Student: The target is a BON domain-containing protein from Planctomycetota, possibly just one domain of it: MDLRIQDRASKQIAECVERLVRSRTGGRIRNLKVEVTNREIILSGRTTTYYDKQLATHAALAALEDFSLTNEIEVC

The binder is a nanobody, and the starting design is: QLQLVESGGGLVQAGGSMRLSCAASRNVPLLYMGWHRQAPGKQRELVAKIVVTLIFYADSVKGRFTISRDNTKNTVYLQMNSLKVEDTAVYYCAAFDRSTGERYWGQGTQVTVSS

Predicted complex (target, then binder):
């Protein structure tokens, strides 16, 4: 059961991470979605290279190294 | 470009209290502000930080230290109570600028706790 706490802080954090990931990857991740719950960050979307997926991971952790990160971005 | 100005350090007896403050030089949107510390010969470690409204403390300071933030001034405070010799370190203010995506560090302030 995935228990998600949605609040103002989680939305602001998700927005910040999304902008950072989008900037660092040059917008190459389509349908990028960032979810933040209980000190966990979940990334999803689609891209064509593992390089962009790795950049997204690095960008998120550079902002919030104390959060756990699940990168579900699909490379296709 | 962004400068973090720390104040409040110094010498204090064990069991005493001290308050640190840190102000950002510009009123820009910060994702977080907080404090790290580094004792001689040890790695820099998190003490406390506020990410938006979420508060994080190192286990070693829980119940003794309190972090607070004045968002109207981009200022963060660390109230340190029941100080121990083990709290002796250089304390560094840290902040993350949401617009640039960069983390900034202060110059550090020495806190020395004597027995």
């Amino acid at each position: 059961m995935d228990l998600r706490i949605q609040d103002r802080a989680s939305k602001q954090i998700a927005e910040c991470v999304e902008r950072l990931v989008r900037s660092r990857t040059g917008g190459r991740i389509r349908n990028l979605k960032v979810e933040v719950t209980n000190r966990e960050i979940i990334l999803s979307g689609r891209t064509t290279t593992y390089y962009d997926k790795q950049l997204a991971t690095h960008a998120a952790l550079a902002a919030l190294e104390d959060f756990s990160l699940t990168n579900e971005i699909e490379v296709c | 470009q962004l400068q973090l100005v720390e104040s409040g350090g110094g010498l204090v007896q064990a069991g005493g209290s001290m308050r640190l403050s840190c102000a950002a030089s510009r009123n820009v949107p910060l994702l977080y502000m907080g404090w790290h510390r580094q004792a001689p010969g040890k790695q820099r470690e998190l003490v406390a930080k506020i990410v938006v409204t979420l508060i994080f403390y190192a286990d070693s300071v829980k119940g003794r230290f309190t972090i607070s933030r004045d968002n109207t001034k981009n200022t963060v405070y660390l109230q340190m109570n029941s100080l121990k010799v083990e709290d002796t370190a250089v304390y560094y203010c840290a902040a993350f600028d949401r617009s640039t995506g960069e983390r900034y560090w202060g110059q550090g302030t020495q806190v020395t706790v004597s027995s």

How does it sit on the target?

Tutor: The structures are predictions, and every judgment of binding is computed from them, not measured. Numbering runs sequentially along each chain, with no antibody scheme.

The binder covers a site made of helices and loops. In CDR1, Leu31 lies against target Ile13, Cys16 and Leu64. In CDR2, Val51 and Val52 meet the target helix around Ile13, Leu54 and Phe56 rest on target Phe67, and Lys49 forms a salt bridge with target Asp66. In CDR3, Phe96 sits on target Ala63 and Arg103 pairs with target Glu65. Each step edits the template, meaning the best design so far.

Student: Tell me plainly whether F96Y with R103L helps or harms binding.

Tutor: It harms predicted binding greatly. The variant has no reliable pose, so its contacts are unknown. Leucine cannot keep Arg103's salt bridge to target Glu65, and tyrosine adds a hydroxyl to the ring beside target Ala63. Either could contribute.

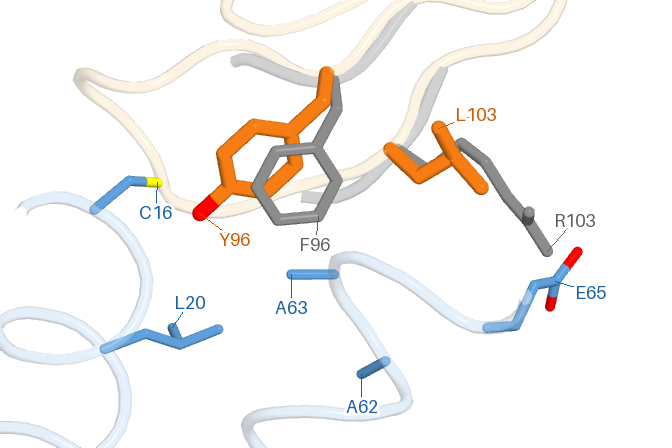
F96Y and R103L overlaid on the template's pose near target Ala63 and Glu65, with old side chains gray, new ones orange and target residues blue. Throughout, dashed lines are the polar contacts of just the one model drawn; the text counts only contacts that most of the models share.

Student: Does the V51M, V52H variant bind less well than the template?

Tutor: Yes, far less well in the prediction, which cannot place it with confidence. Both valines touch target Ile13, and Val52 also meets target Ala9 and Gln12. Larger side chains may not fit so close to that helix.

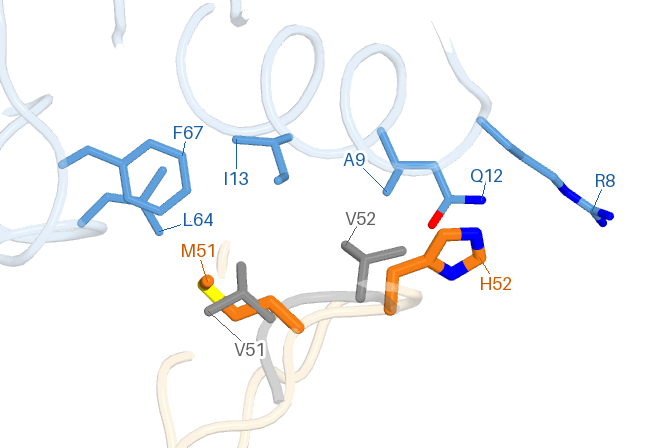
V51M and V52H overlaid on the template's pose beside target Ala9, Gln12 and Ile13.

Student: Is L31Q with F96Y worth pursuing?

Tutor: No, it is predicted to bind far worse, and no dependable pose emerges. Glutamine would put a polar amide where Leu31 covers nonpolar target Ile13, Cys16 and Leu64. That is a plausible cost, though the ring beside target Ala63 changes too.

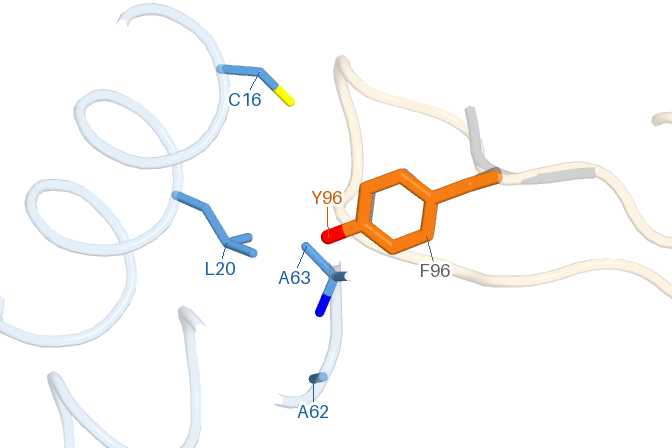
F96Y overlaid on the template's pose near target Leu20, Ala62 and Ala63.

Student: Does L31K with F96Y help or harm?

Tutor: It harms modelled binding severely, again leaving the placement uncertain. Lysine would bring a charge into Leu31's hydrophobic patch, and taking a charge out of water is expensive. Its effect cannot be separated from that of F96Y.

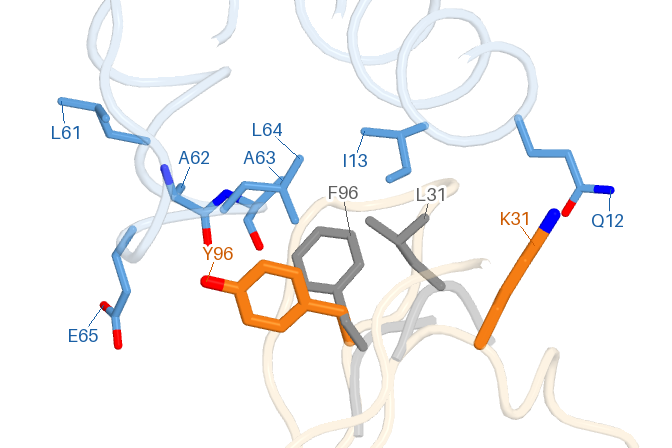
L31K and F96Y overlaid on the template's pose near target Ile13, Ala63 and Leu64.

Student: Does L54R with F56I bind less well than the template?

Tutor: Yes, it is expected to bind far less well, with no trustworthy pose. Both original residues lean on target Phe67, and Phe56 also on target Arg39. An arginine at 54 might disrupt that packing or repel the target's arginine.

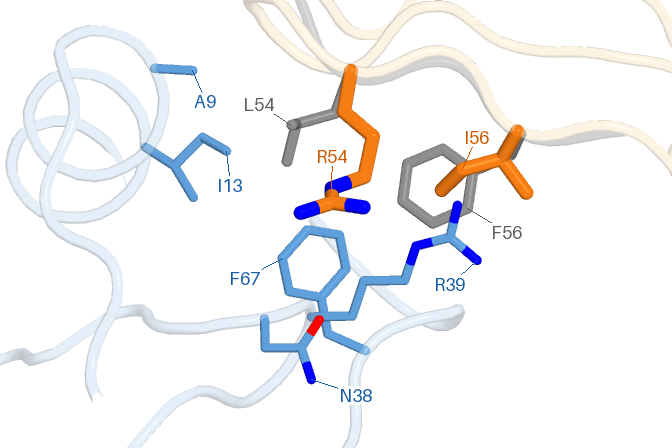
L54R and F56I overlaid on the template's pose near target Arg39 and Phe67.

Student: Is F56I with D97S worth pursuing?

Tutor: Yes, it is predicted to bind far better, and it becomes the template. Ile56 keeps the contact with target Arg39 but gives up target Phe67. Binder Val52 loses target Ile13, and binder Ile55 loses its backbone hydrogen bond to target Arg39. Position 97 has no lasting target contact before or after.

These contacts do not explain the gain. Removing Asp97's charge might settle CDR3, but that is conjecture. Since F56I appears here too, L54R looks the likelier problem in the previous step.

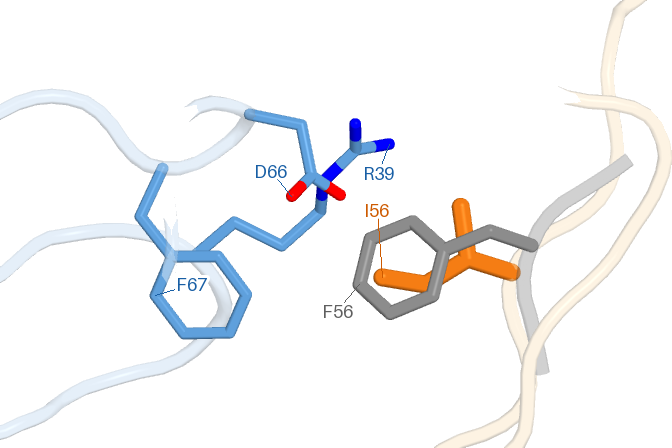
F56I beside target Arg39, Asp66 and Phe67.

Student: Tell me whether Y32M with V52I helps or harms.

Tutor: It harms computed binding badly. Tyr32 grazes target Ala63 and Leu64, whereas Met32 holds no contact. Ile52 keeps target Gln12 and trades Ala9 for Ile13. Binder Phe96 gains target Leu20 and Ala62, but Leu31 loses target Leu64, suggesting a shift to a poorer fit.

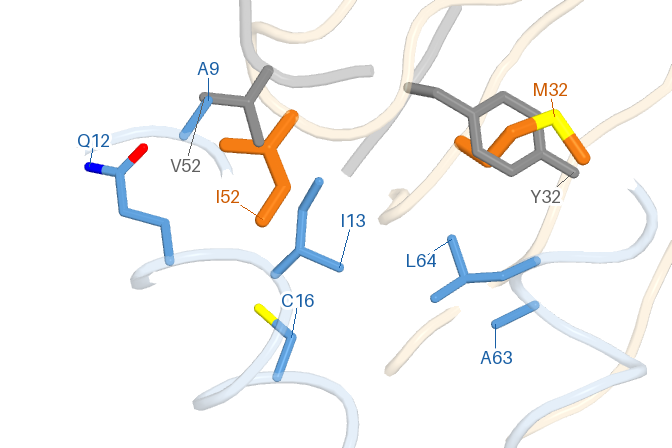
Y32M and V52I among target Ala9, Gln12, Ile13, Ala63 and Leu64.

Student: Does Y32W with G101M bind less well?

Tutor: No, it binds better in the prediction, and both edits enter the template. Trp32 hydrogen-bonds to the backbone of target Ala63, which tyrosine only brushes. Met101 exchanges glycine's backbone hydrogen bond to target Arg24 for packing against target Cys16, Arg19 and Leu20. Binder Val51 also gains target Phe67, while Arg98 leaves target Cys16. Both the indole's hydrogen bond and the added nonpolar cover could help.

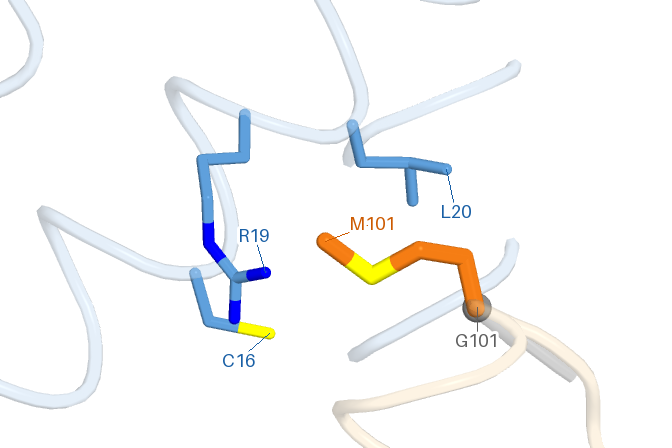
G101M against target Cys16, Arg19 and Leu20.

Student: Is F96Y with R98Q worth pursuing?

Tutor: Not for binding, which is predicted to be about the same, so the template stays. Either ring at 96 rests on target Ala63. Arg98 makes a backbone hydrogen bond to target Arg19 while bringing two positive charges close. Gln98 removes that repulsion and still hydrogen-bonds to the same residue, without net benefit. Tyrosine seems tolerable here, unless the edits offset each other.

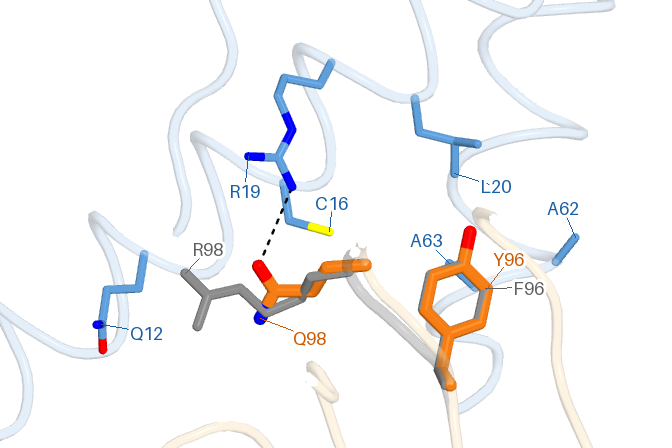
F96Y and R98Q near target Cys16, Arg19 and Ala63.

Student: Does T53L with R98F help or harm?

Tutor: It harms predicted binding. Leu53 touches target Ile5, as threonine does. Phe98 lies against target Cys16 but lacks the backbone hydrogen bond to target Arg19. That loss may outweigh any relief from repulsion.

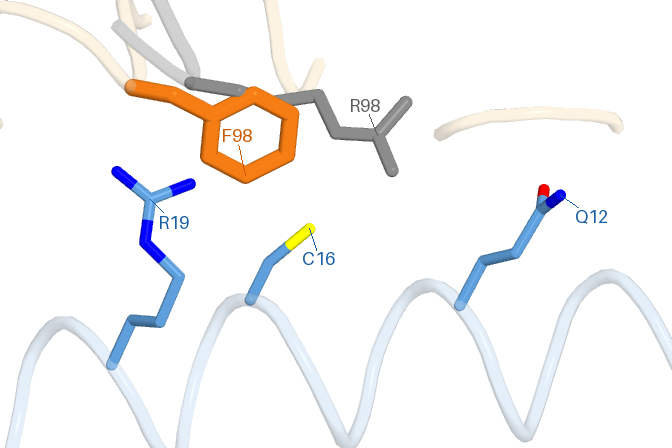
R98F beside target Gln12, Cys16 and Arg19.

Student: Does L31M with M101Y bind less well than the template?

Tutor: Yes, far less well as modelled, and its position on the target is unresolved. Methionine changes the shape that Leu31 presents to target Ile13, Cys16 and Leu64. A rigid tyrosine may also fit poorly where flexible Met101 follows the target helix.

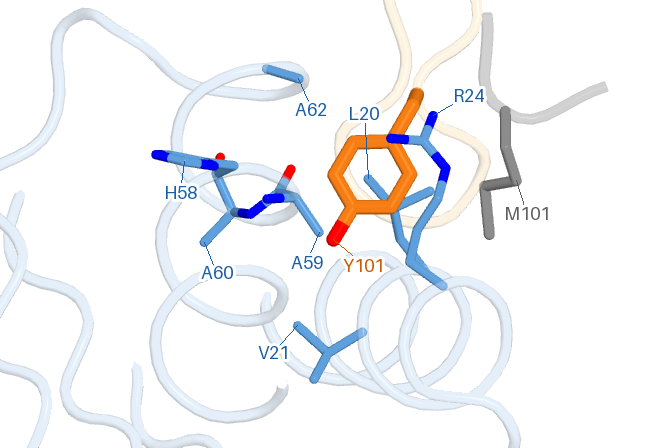
M101Y overlaid on the template's pose near target Leu20, Arg24 and Ala62.

Student: Is R98H with R103G worth pursuing?

Tutor: No, it is expected to bind worse. His98 keeps the backbone hydrogen bond to target Arg19 and touches target Cys16, which binder Met101 lets go. Gly103 loses both the salt bridge to target Glu65 and a hydrogen bond to the backbone of target Ala62, probably the larger cost.

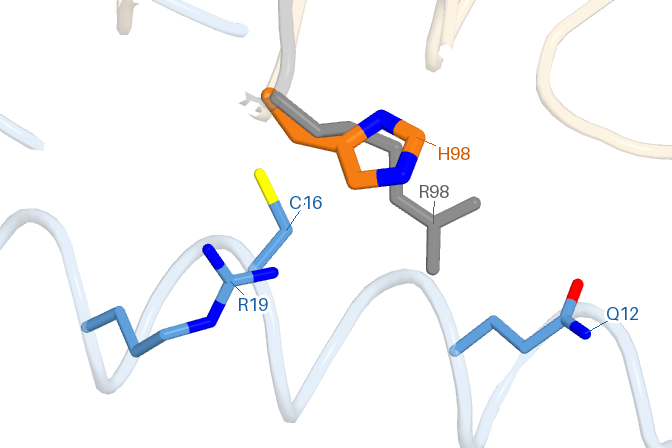
R98H near target Gln12, Cys16 and Arg19.

Student: Plainly, does S99D with M101L help or harm?

Tutor: It helps predicted binding, and both edits are carried forward. Ser99 has no regular contact, whereas Asp99 just reaches target Arg19, offering an opposite charge. Leu101 retains target Arg19 and Leu20 but leaves Cys16, which binder Arg98 regains. Charge attraction, a less flexible hydrophobic side chain, or both could account for the gain.

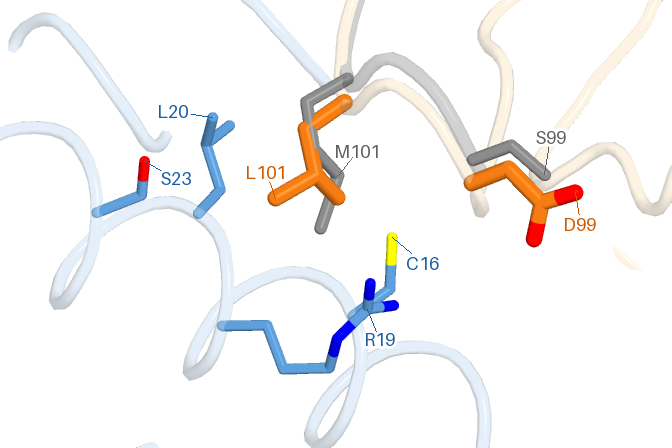
S99D and M101L beside target Cys16, Arg19, Leu20 and Ser23.

Student: Does L31I with F96Y bind less well?

Tutor: Yes, its computed binding is far weaker. Ile31 keeps target Cys16 but loses Ile13 and Leu64, and binder Val51 also loses target Leu64. Tyr96 still sits on target Ala63. Isoleucine is hydrophobic like leucine but branches nearer the backbone, so shape appears to matter at 31.

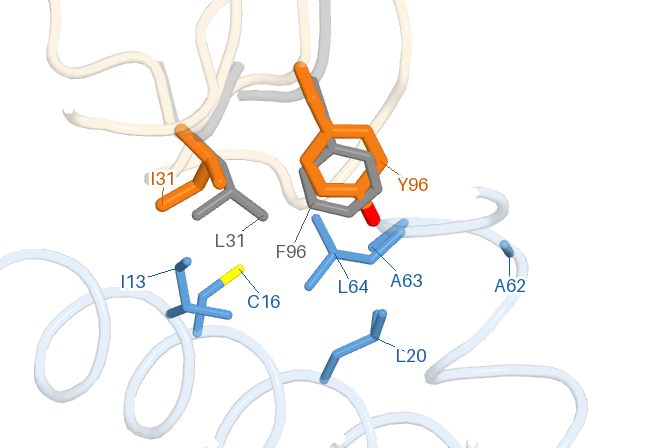
L31I and F96Y among target Ile13, Cys16, Ala63 and Leu64.

Student: Is L101R with E102T worth pursuing?

Tutor: No, it is predicted to bind far worse. Arg101 holds target Leu20 but loses Arg19, and binder Arg98 loses its contacts with target Cys16 and Arg19. Neither residue at 102 engages the target steadily. Both edits make CDR3 more positive, which probably suits this arginine-bearing helix poorly.

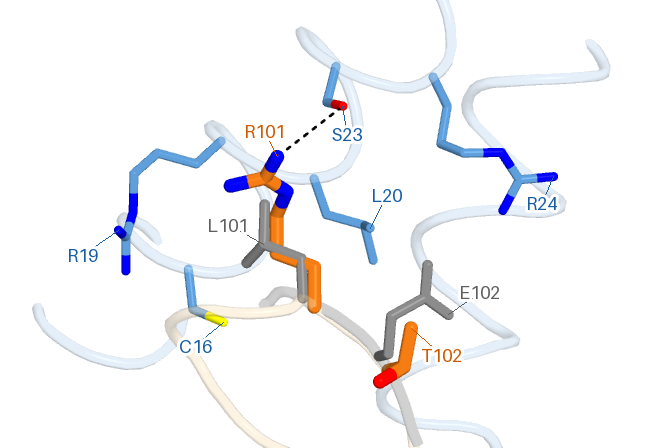
L101R and E102T near target Arg19, Leu20 and Arg24.

Student: Does L31I with T53D help or harm?

Tutor: It harms modelled binding greatly. Ile31 again keeps only target Cys16. Thr53 rests on target Ile5, while charged Asp53 merely skims that residue and target Ala9. Binder Arg98 swaps target Cys16 for a salt bridge with target Glu15, apparently too little to repay the lost packing.

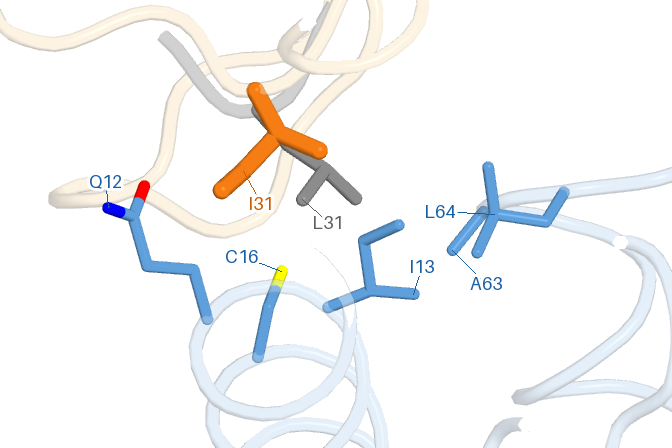
L31I beside target Ile13, Cys16 and Leu64.

Student: Does D99P with R103K bind less well than the template?

Tutor: No, about as well by prediction, so the template is unchanged. Pro99 brushes target Arg19 as aspartate does. Lys103 only grazes target Ala62 and Glu65, where arginine bonds to both, and binder Arg98 loses target Cys16. The contacts do not explain why this costs so little, but neither Asp99's charge nor Arg103's bonds seem indispensable.

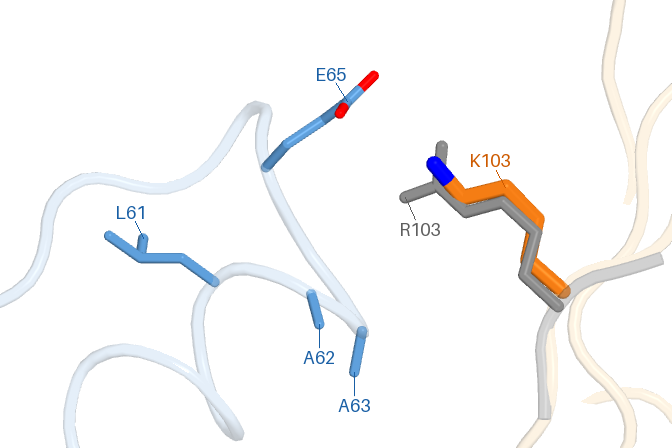
R103K near target Ala62, Ala63 and Glu65.

Student: Which design ranks best overall?

Tutor: The one carrying Y32W, F56I, D97S, S99D and G101L relative to the start. It is predicted to bind far better than the starting design, with a confidently modelled interface. Its sequence is: QLQLVESGGGLVQAGGSMRLSCAASRNVPLLWMGWHRQAPGKQRELVAKIVVTLIIYADSVKGRFTISRDNTKNTVYLQMNSLKVEDTAVYYCAAFSRDTLERYWGQGTQVTVSS

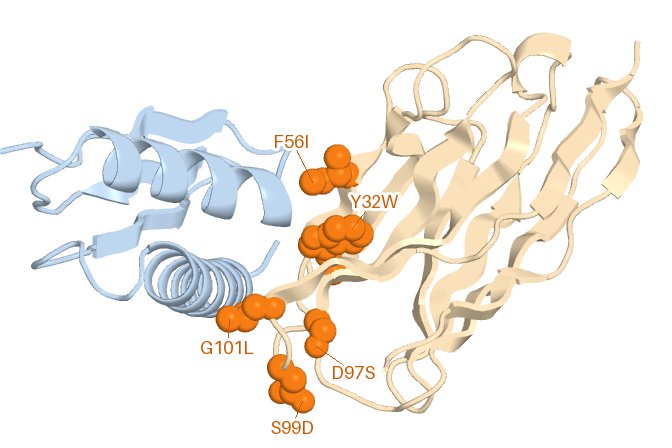
The whole final complex, with the target pale blue, the binder pale orange and the side chains that differ from the start as orange spheres.

Student: What does this target want from a binder?

Tutor: The edits come in pairs, so preferences at single positions are inferences. The predictions favor a closely fitted hydrophobic center, with Leu31 on target Ile13, Cys16 and Leu64. Every variant replacing that leucine fares far worse. Around it they favor compact Val51, Val52 and Thr53 along the target helix, Ile56 against target Arg39 together with serine at 97, and an aromatic ring at 96 on target Ala63. Position 101 suits an aliphatic side chain, such as leucine, against target Arg19 and Leu20.

The favored polar contacts are Trp32 to the backbone of target Ala63, Lys49 to target Asp66, and a hydrogen bond from position 98 to target Arg19, along with a positive residue at 103 near target Glu65. The predictions disfavor polar or reshaped side chains at 31, extra bulk at 51 and 52, a charge at 53 or 54, tyrosine at 101, and more positive charge facing target Arg19.